Fitting a nanobody to a putative pterin-4-alpha-carbinolamine dehydratase

The site on this gammaproteobacterial protein poses a problem of mixed chemistry. It is largely helical, with leucine, valine and isoleucine side chains lying among charged and polar ones. A binder has to cover the hydrocarbon without stranding polar groups away from water. The binder here was a nanobody of 121 residues, numbered sequentially along its chain, as is the target.

Target sequence: MDLTEEDELFGALSGWGREPESGVRKLVKTYRFRNFVEAIQFANDVKDISEKENHHPSLLIEWGRVTVSWWTHTAGGLRRNDYIMAAKTDLVYAVNNLIHRLQTIPET

Starting nanobody: QVQLQESGGGLEQPGGSLRLSCATSGVTSGILLTGWYRQAPGKQRELVATFAIFGKPWYADFVEGRFTISRDNAKNTVYLQMNGLRPEDTAVYYCHAVRMRRNPYDRNHYWGQGTQVTVSS

The two are predicted to dock like this:
Amino acid sequence: MDLTEEDELFGALSGWGREPESGVRKLVKTYRFRNFVEAIQFANDVKDISEKENHHPSLLIEWGRVTVSWWTHTAGGLRRNDYIMAAKTDLVYAVNNLIHRLQTIPET
Amino acid sequence: QVQLQESGGGLEQPGGSLRLSCATSGVTSGILLTGWYRQAPGKQRELVATFAIFGKPWYADFVEGRFTISRDNAKNTVYLQMNGLRPEDTAVYYCHAVRMRRNPYDRNHYWGQGTQVTVSS
């Protein structure tokens, strides 16, 4: 993956940082929730897509927030699939919020 | 545009089973959720179950483990297996889909015409 392609993939994401951690570049984003139960549920949803794609993040789960980090361990940095998984993580969050809204506002 | 076609409704006894089907056609890229609402006479429509883009099901509390939503990707069809039917499940069941909105003015909720489920002795 060349640098121009990587920059285009990163530019398509919102709210992610490309942070070095101990010399390894990672995609990092923190998501907010109303409580710990919702944070755990989101983390489980991220686990499910991770298992399906056989690509796994680090997760820091706290009361009302989850920090998700994607990188390719065997590459020591970022690859295309890390950007794909970041986008899928955003969709999981958006879908969970959508389902919550559907529960609270009946459709007619 | 997205078209939804329900089938599988009918009359059943309490404790019985029905399977509802919802076939999707048209422009199906970008669909985030496909699922089921129901509406009994004199009541508001209520969300029963929905199947997320990543295959995760969601169920309303009143389902109480009796219904199962599933997806056949080859047929672009979502199913609602309804077991342990009760008279209070009597309603018109509507297939519902939510598509990713490209701009704030695009319609992104789609509905089928509904299929009647009636549960009585």

All structures were computed, and each effect came from comparing predicted interfaces, with nothing measured.

At the start, the nanobody's CDR1 loop lay on target V95, L98 and I99. CDR2 reached from target D45 and I49 to Q103, CDR3 met L98 and L102, and framework residues Y37 and W111 rested against target E107. Each step made one swap in the running best and was judged against it.

1. The swap L33W, in CDR1, ranked far worse. The leucine had rested against target L98 and I99, whereas the tryptophan variant could not be placed on the target with any confidence. Both side chains are hydrophobic, so the likely trouble was fitting a broad, rigid indole into a leucine's space, although there were no reliable contacts to confirm this. The starting design remained the running best.

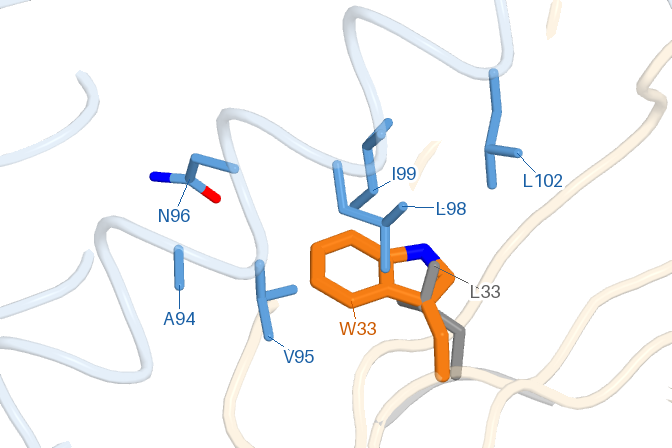
L33W, with the variant laid onto the earlier design's pose near target V95, L98, I99 and L102; the old side chain is gray, the new one orange and the target's residues blue. Throughout, dashed lines are the polar contacts of just the one model drawn; the text goes by what most predictions agree on, which may be fewer bonds.

2. With R107Q, in CDR3, predicted binding was stronger. The arginine had made no consistent contact, while the glutamine lay against target L98 and formed a hydrogen bond to target R101. Binder P104 also came to rest on target L91. A neutral amide can accept a hydrogen bond from arginine, which may have helped in this model. R107Q was carried forward.

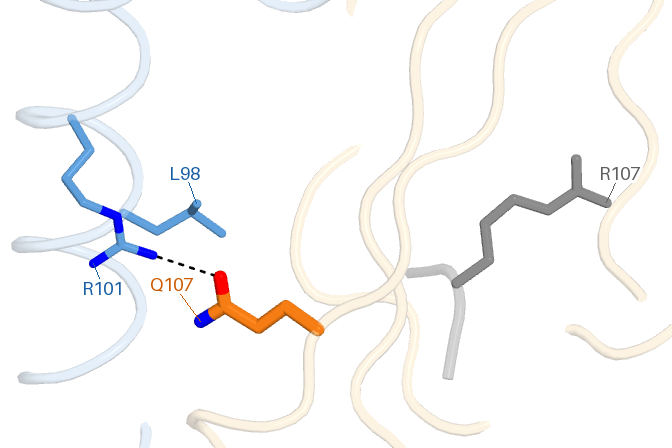
R107Q beside target L98 and R101, with the old binder laid onto the new pose.

3. V98N, also in CDR3, was predicted to diminish binding greatly. The asparagine still touched target L98, as the valine had, and binder Y105 and W111 even gained contacts with target Y93 and T108. Contacts alone therefore did not explain the loss. Plausibly, an amide pressed against leucine gave up water without finding a hydrogen-bonding partner, a cost that valine does not pay. Valine stayed.

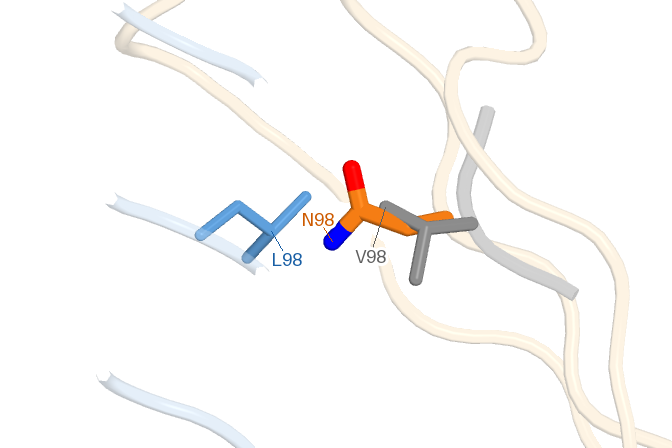
V98N next to target L98.

4. Swapping CDR3 histidine for threonine, H109T, gave weaker predicted binding. The histidine had only grazed target L98, L102 and E107, and the threonine made no lasting contact. Binder L33 gained target L102, but binder T50 left I99, Q107 left L98, and K56 lost its salt bridge to target D45. These scattered changes suggested that the histidine helped set how the nanobody sat, so it was kept.

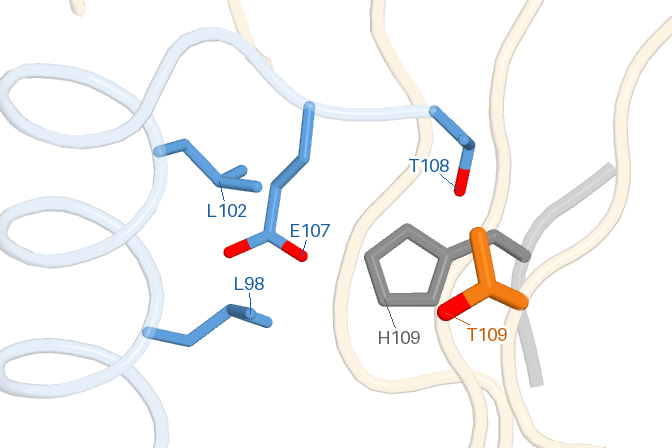
H109T near target L98, L102, E107 and T108.

5. P57R, in CDR2, was predicted to boost binding. Neither the proline nor the arginine held any regular contact with the target. Around them, binder L33 moved from target I99 to L102, L47 reached Q103, I53 reached L91, and T50 left I99. Proline restricts the backbone, so replacing it may have let the loop settle differently; no direct role for the new charge was evident. The design with R107Q and P57R became the running best.

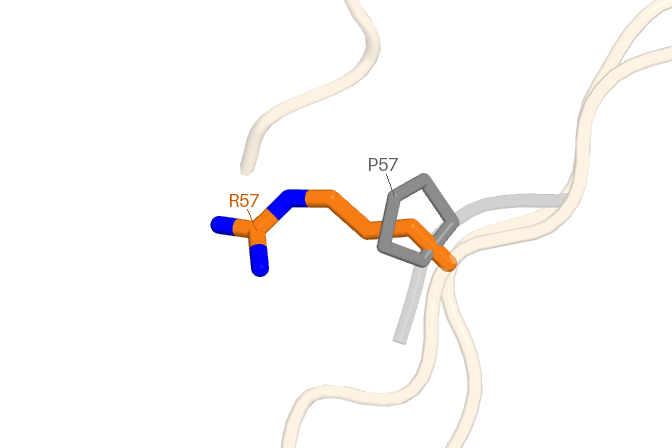
P57R, with no target residue close enough to be drawn.

6. The CDR1 swap L32S ranked worse. Leucine had covered target V95 and L98, whereas serine merely brushed V95. Binder Q107 also lost L98, and new contacts from binder L33 to target I99 and from M100 to A94 and V95 did not make up the difference. A small hydroxyl side chain was probably a poor cover for this hydrocarbon surface. The swap was dropped.

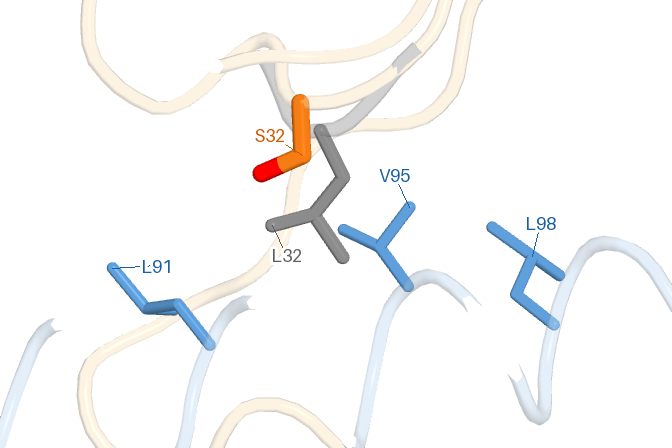
L32S beside target L91, V95 and L98.

7. T34V, in CDR1, left predicted binding essentially unchanged. Neither residue engaged the target. Valine has nearly the shape of threonine, with a methyl in place of the hydroxyl, and that difference apparently mattered little here. The running best kept its threonine.

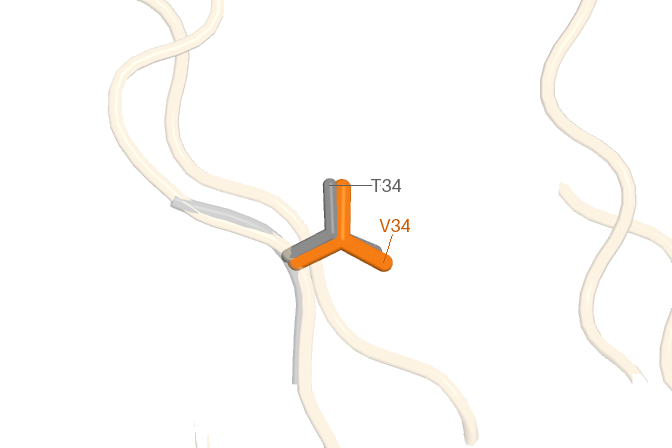
T34V, with no target residue near enough to appear.

8. Predicted binding was far weaker after F54G, in CDR2. The phenylalanine had nestled among target I49, K88, L91 and V92, and glycine retained none of this. Nearby, binder I53 lost target V95 and K56 lost I99. The ring appeared to anchor the loop in a largely nonpolar patch, to which the hydrocarbon stem of a lysine can contribute; glycine's flexibility may have added to the damage. F54 was retained.

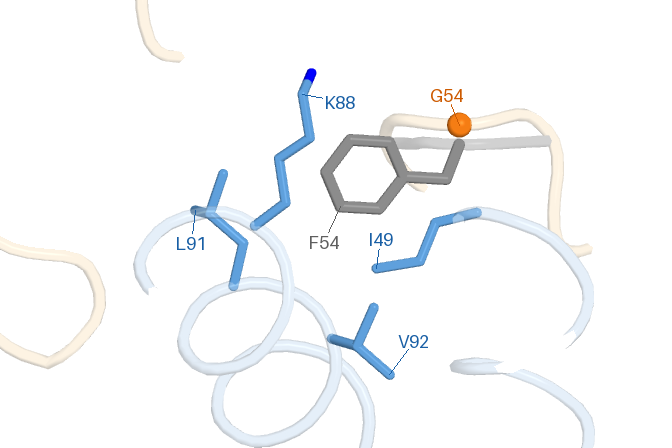
F54G among target I49, K88, L91 and V92.

9. K56Y, in the same loop, was predicted to diminish binding. The lysine had lain against target D45 and I99, with a salt bridge to D45 and a hydrogen bond to N96. Tyrosine touched D45 and V92 and bonded to the backbone of D45, but could not pair with its charge. Binder T50 regained target I99, while L47 lost Q103. The extra aromatic surface seemingly did not repay the lost ion pair and N96 bond, and lysine stayed.

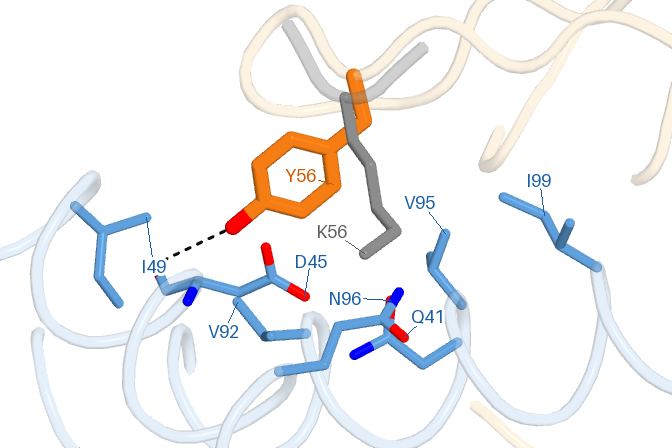
K56Y near target D45, V92, N96 and I99.

10. With T28I, in CDR1, the design ranked about the same. Threonine and isoleucine both stayed clear of the target, so the added hydrocarbon presumably had nothing there to bury itself against. The swap was not adopted.

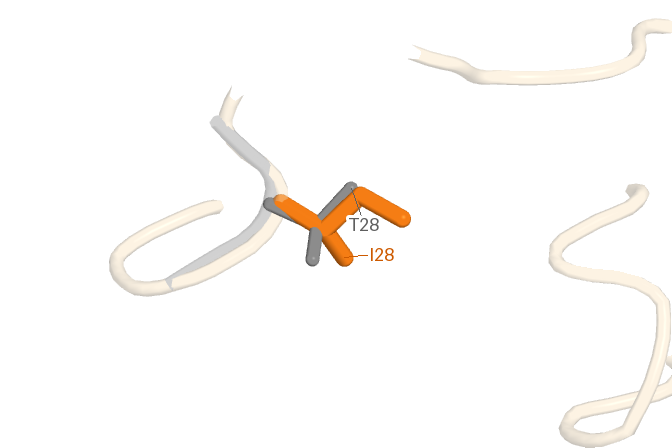
T28I, with no target residue within drawing range.

11. A52P, in CDR2, made predicted binding weaker. Alanine had made only glancing contact with target V95, and proline settled against I99. However, neighbouring binder I53 lost both L91 and V95, and L47 lost Q103. The proline ring may have bent the loop so that its own new contact came at its neighbours' expense. Alanine was kept.

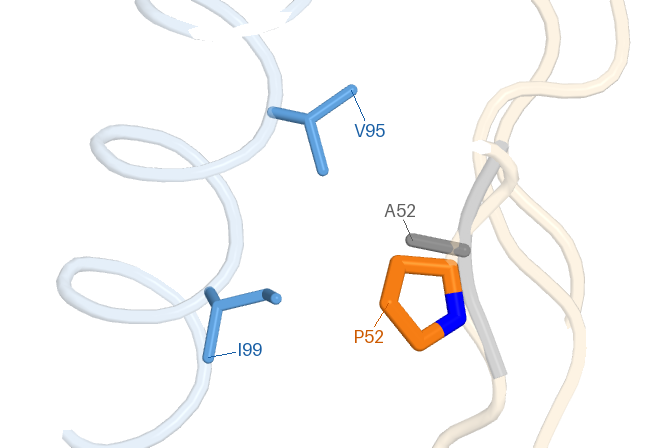
A52P beside target V95 and I99.

12. The CDR2 swap I53G ranked worse. Isoleucine had spanned target L91 and V95, and glycine offered no side chain to do so. Binder F54 shifted away from target K88 and L91 toward D45 and V95, while K56 lost I99. The isoleucine thus seemed both to cover hydrophobic surface and to hold the adjacent ring in place. The running best was unchanged.

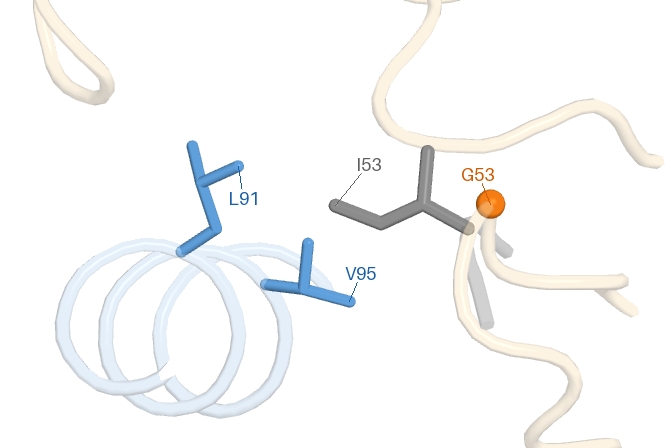
I53G next to target L91 and V95.

13. Y105N, in CDR3, was predicted neither to boost nor to diminish binding appreciably. Tyrosine had leaned on target A94, asparagine only skimmed it, and binder P104 lost its own contact with that alanine. Covering this small side chain apparently contributed little: a contact in a model need not be an important one. Tyrosine remained.

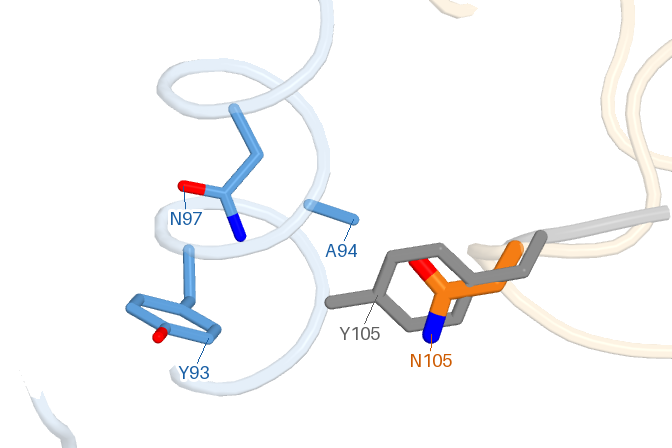
Y105N near target Y93, A94 and N97.

14. For F54E, in CDR2, predicted binding was weaker. Glutamate kept the ring's contact with target I49 and formed salt bridges with target K52 and K88, but it gave up L91 and V92 and came close to the like charge of target E53. The loss was smaller than with glycine, perhaps because the ion pairs compensated in part. Both results suggested that hydrophobic filling mattered most here, and phenylalanine stayed.

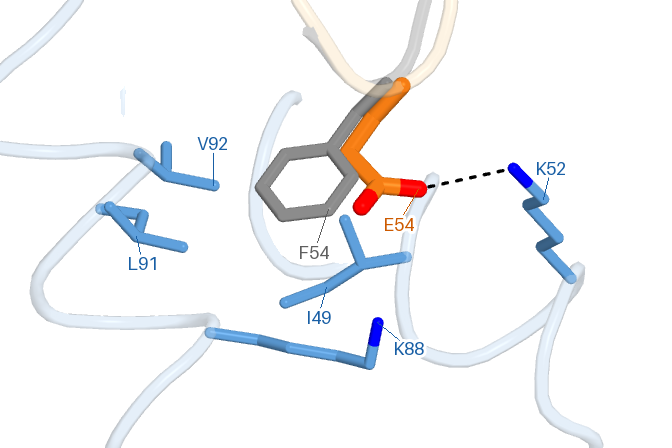
F54E among target I49, K52, K88, L91 and V92.

15. Q107R, which restored the original CDR3 residue, ranked about level with the running best. Arginine lay against target L98 as glutamine did, although it brought a positive charge near target R101. This tempered the lesson of step 2, since charge repulsion was evidently no decisive penalty. By now the glutamine no longer showed its hydrogen bond to R101, and P57R was present, so its earlier advantage may have depended on context. Glutamine was kept.

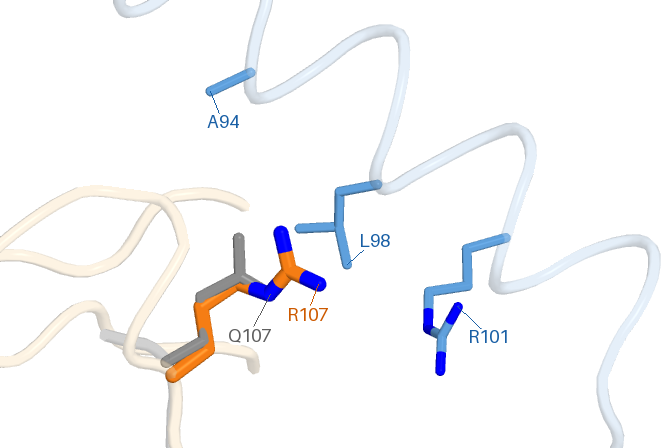
Q107R beside target A94, L98 and R101.

16. L32N, in CDR1, was predicted to diminish binding. Asparagine abandoned the leucine's contacts with target V95 and L98 and only just reached L91. Binder I53 lost V95, and M100 and P104 lost L91, although L33 gained I99 and M100 gained L98. Asparagine is closer to leucine in size than serine is, so the two results together pointed to a need for nonpolar character. Leucine stayed.

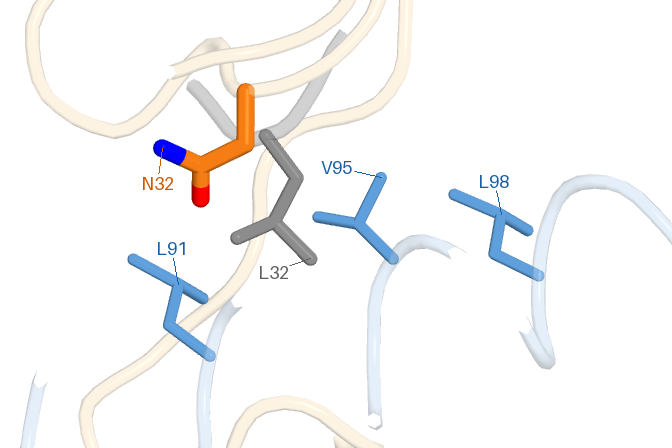
L32N near target L91, V95 and L98.

The best design overall was the one from step 5, carrying R107Q and P57R. It ranked far better than the start, and its interface was predicted with confidence.

Final nanobody: QVQLQESGGGLEQPGGSLRLSCATSGVTSGILLTGWYRQAPGKQRELVATFAIFGKRWYADFVEGRFTISRDNAKNTVYLQMNGLRPEDTAVYYCHAVRMRRNPYDQNHYWGQGTQVTVSS

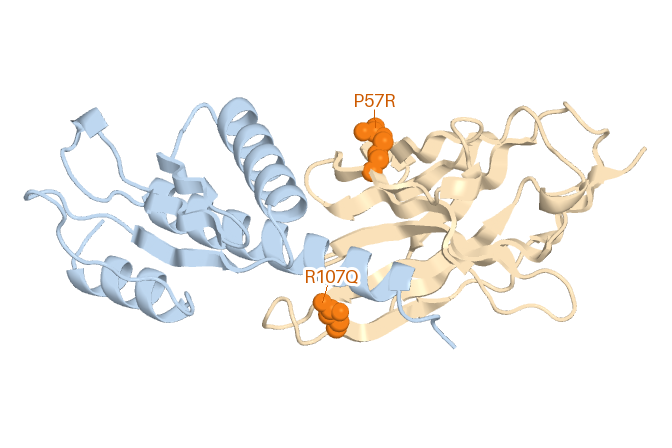
The whole final complex, with the target pale blue, the binder pale orange and the side chains changed by R107Q and P57R as orange spheres.

For this target, the predictions favored a fitted hydrophobic cover over the helical face running from L91 to L102. Aliphatic side chains at binder positions 32, 33, 53 and 98 covered target L91, V95, L98 and L102, while the aromatic F54 filled the patch formed by target I49, K88, L91 and V92. Beside these, the models preferred a positive K56 paired with target D45, a small A52, histidine at 109 and arginine over proline at 57. Binder position 107 ultimately accepted glutamine or arginine, and the swaps tried at 28, 34 and 105 made little difference. Binder Y37, L47, W58, H96, M100, P104 and W111 also touched the target but were never varied.

The predictions argued against polar side chains at binder positions 32 and 98, tryptophan at 33, proline at 52, glycine at 53 or 54, and tyrosine in place of the charge at 56. They also disfavored trading the ring at 54 for glutamate, even with salt bridges on offer.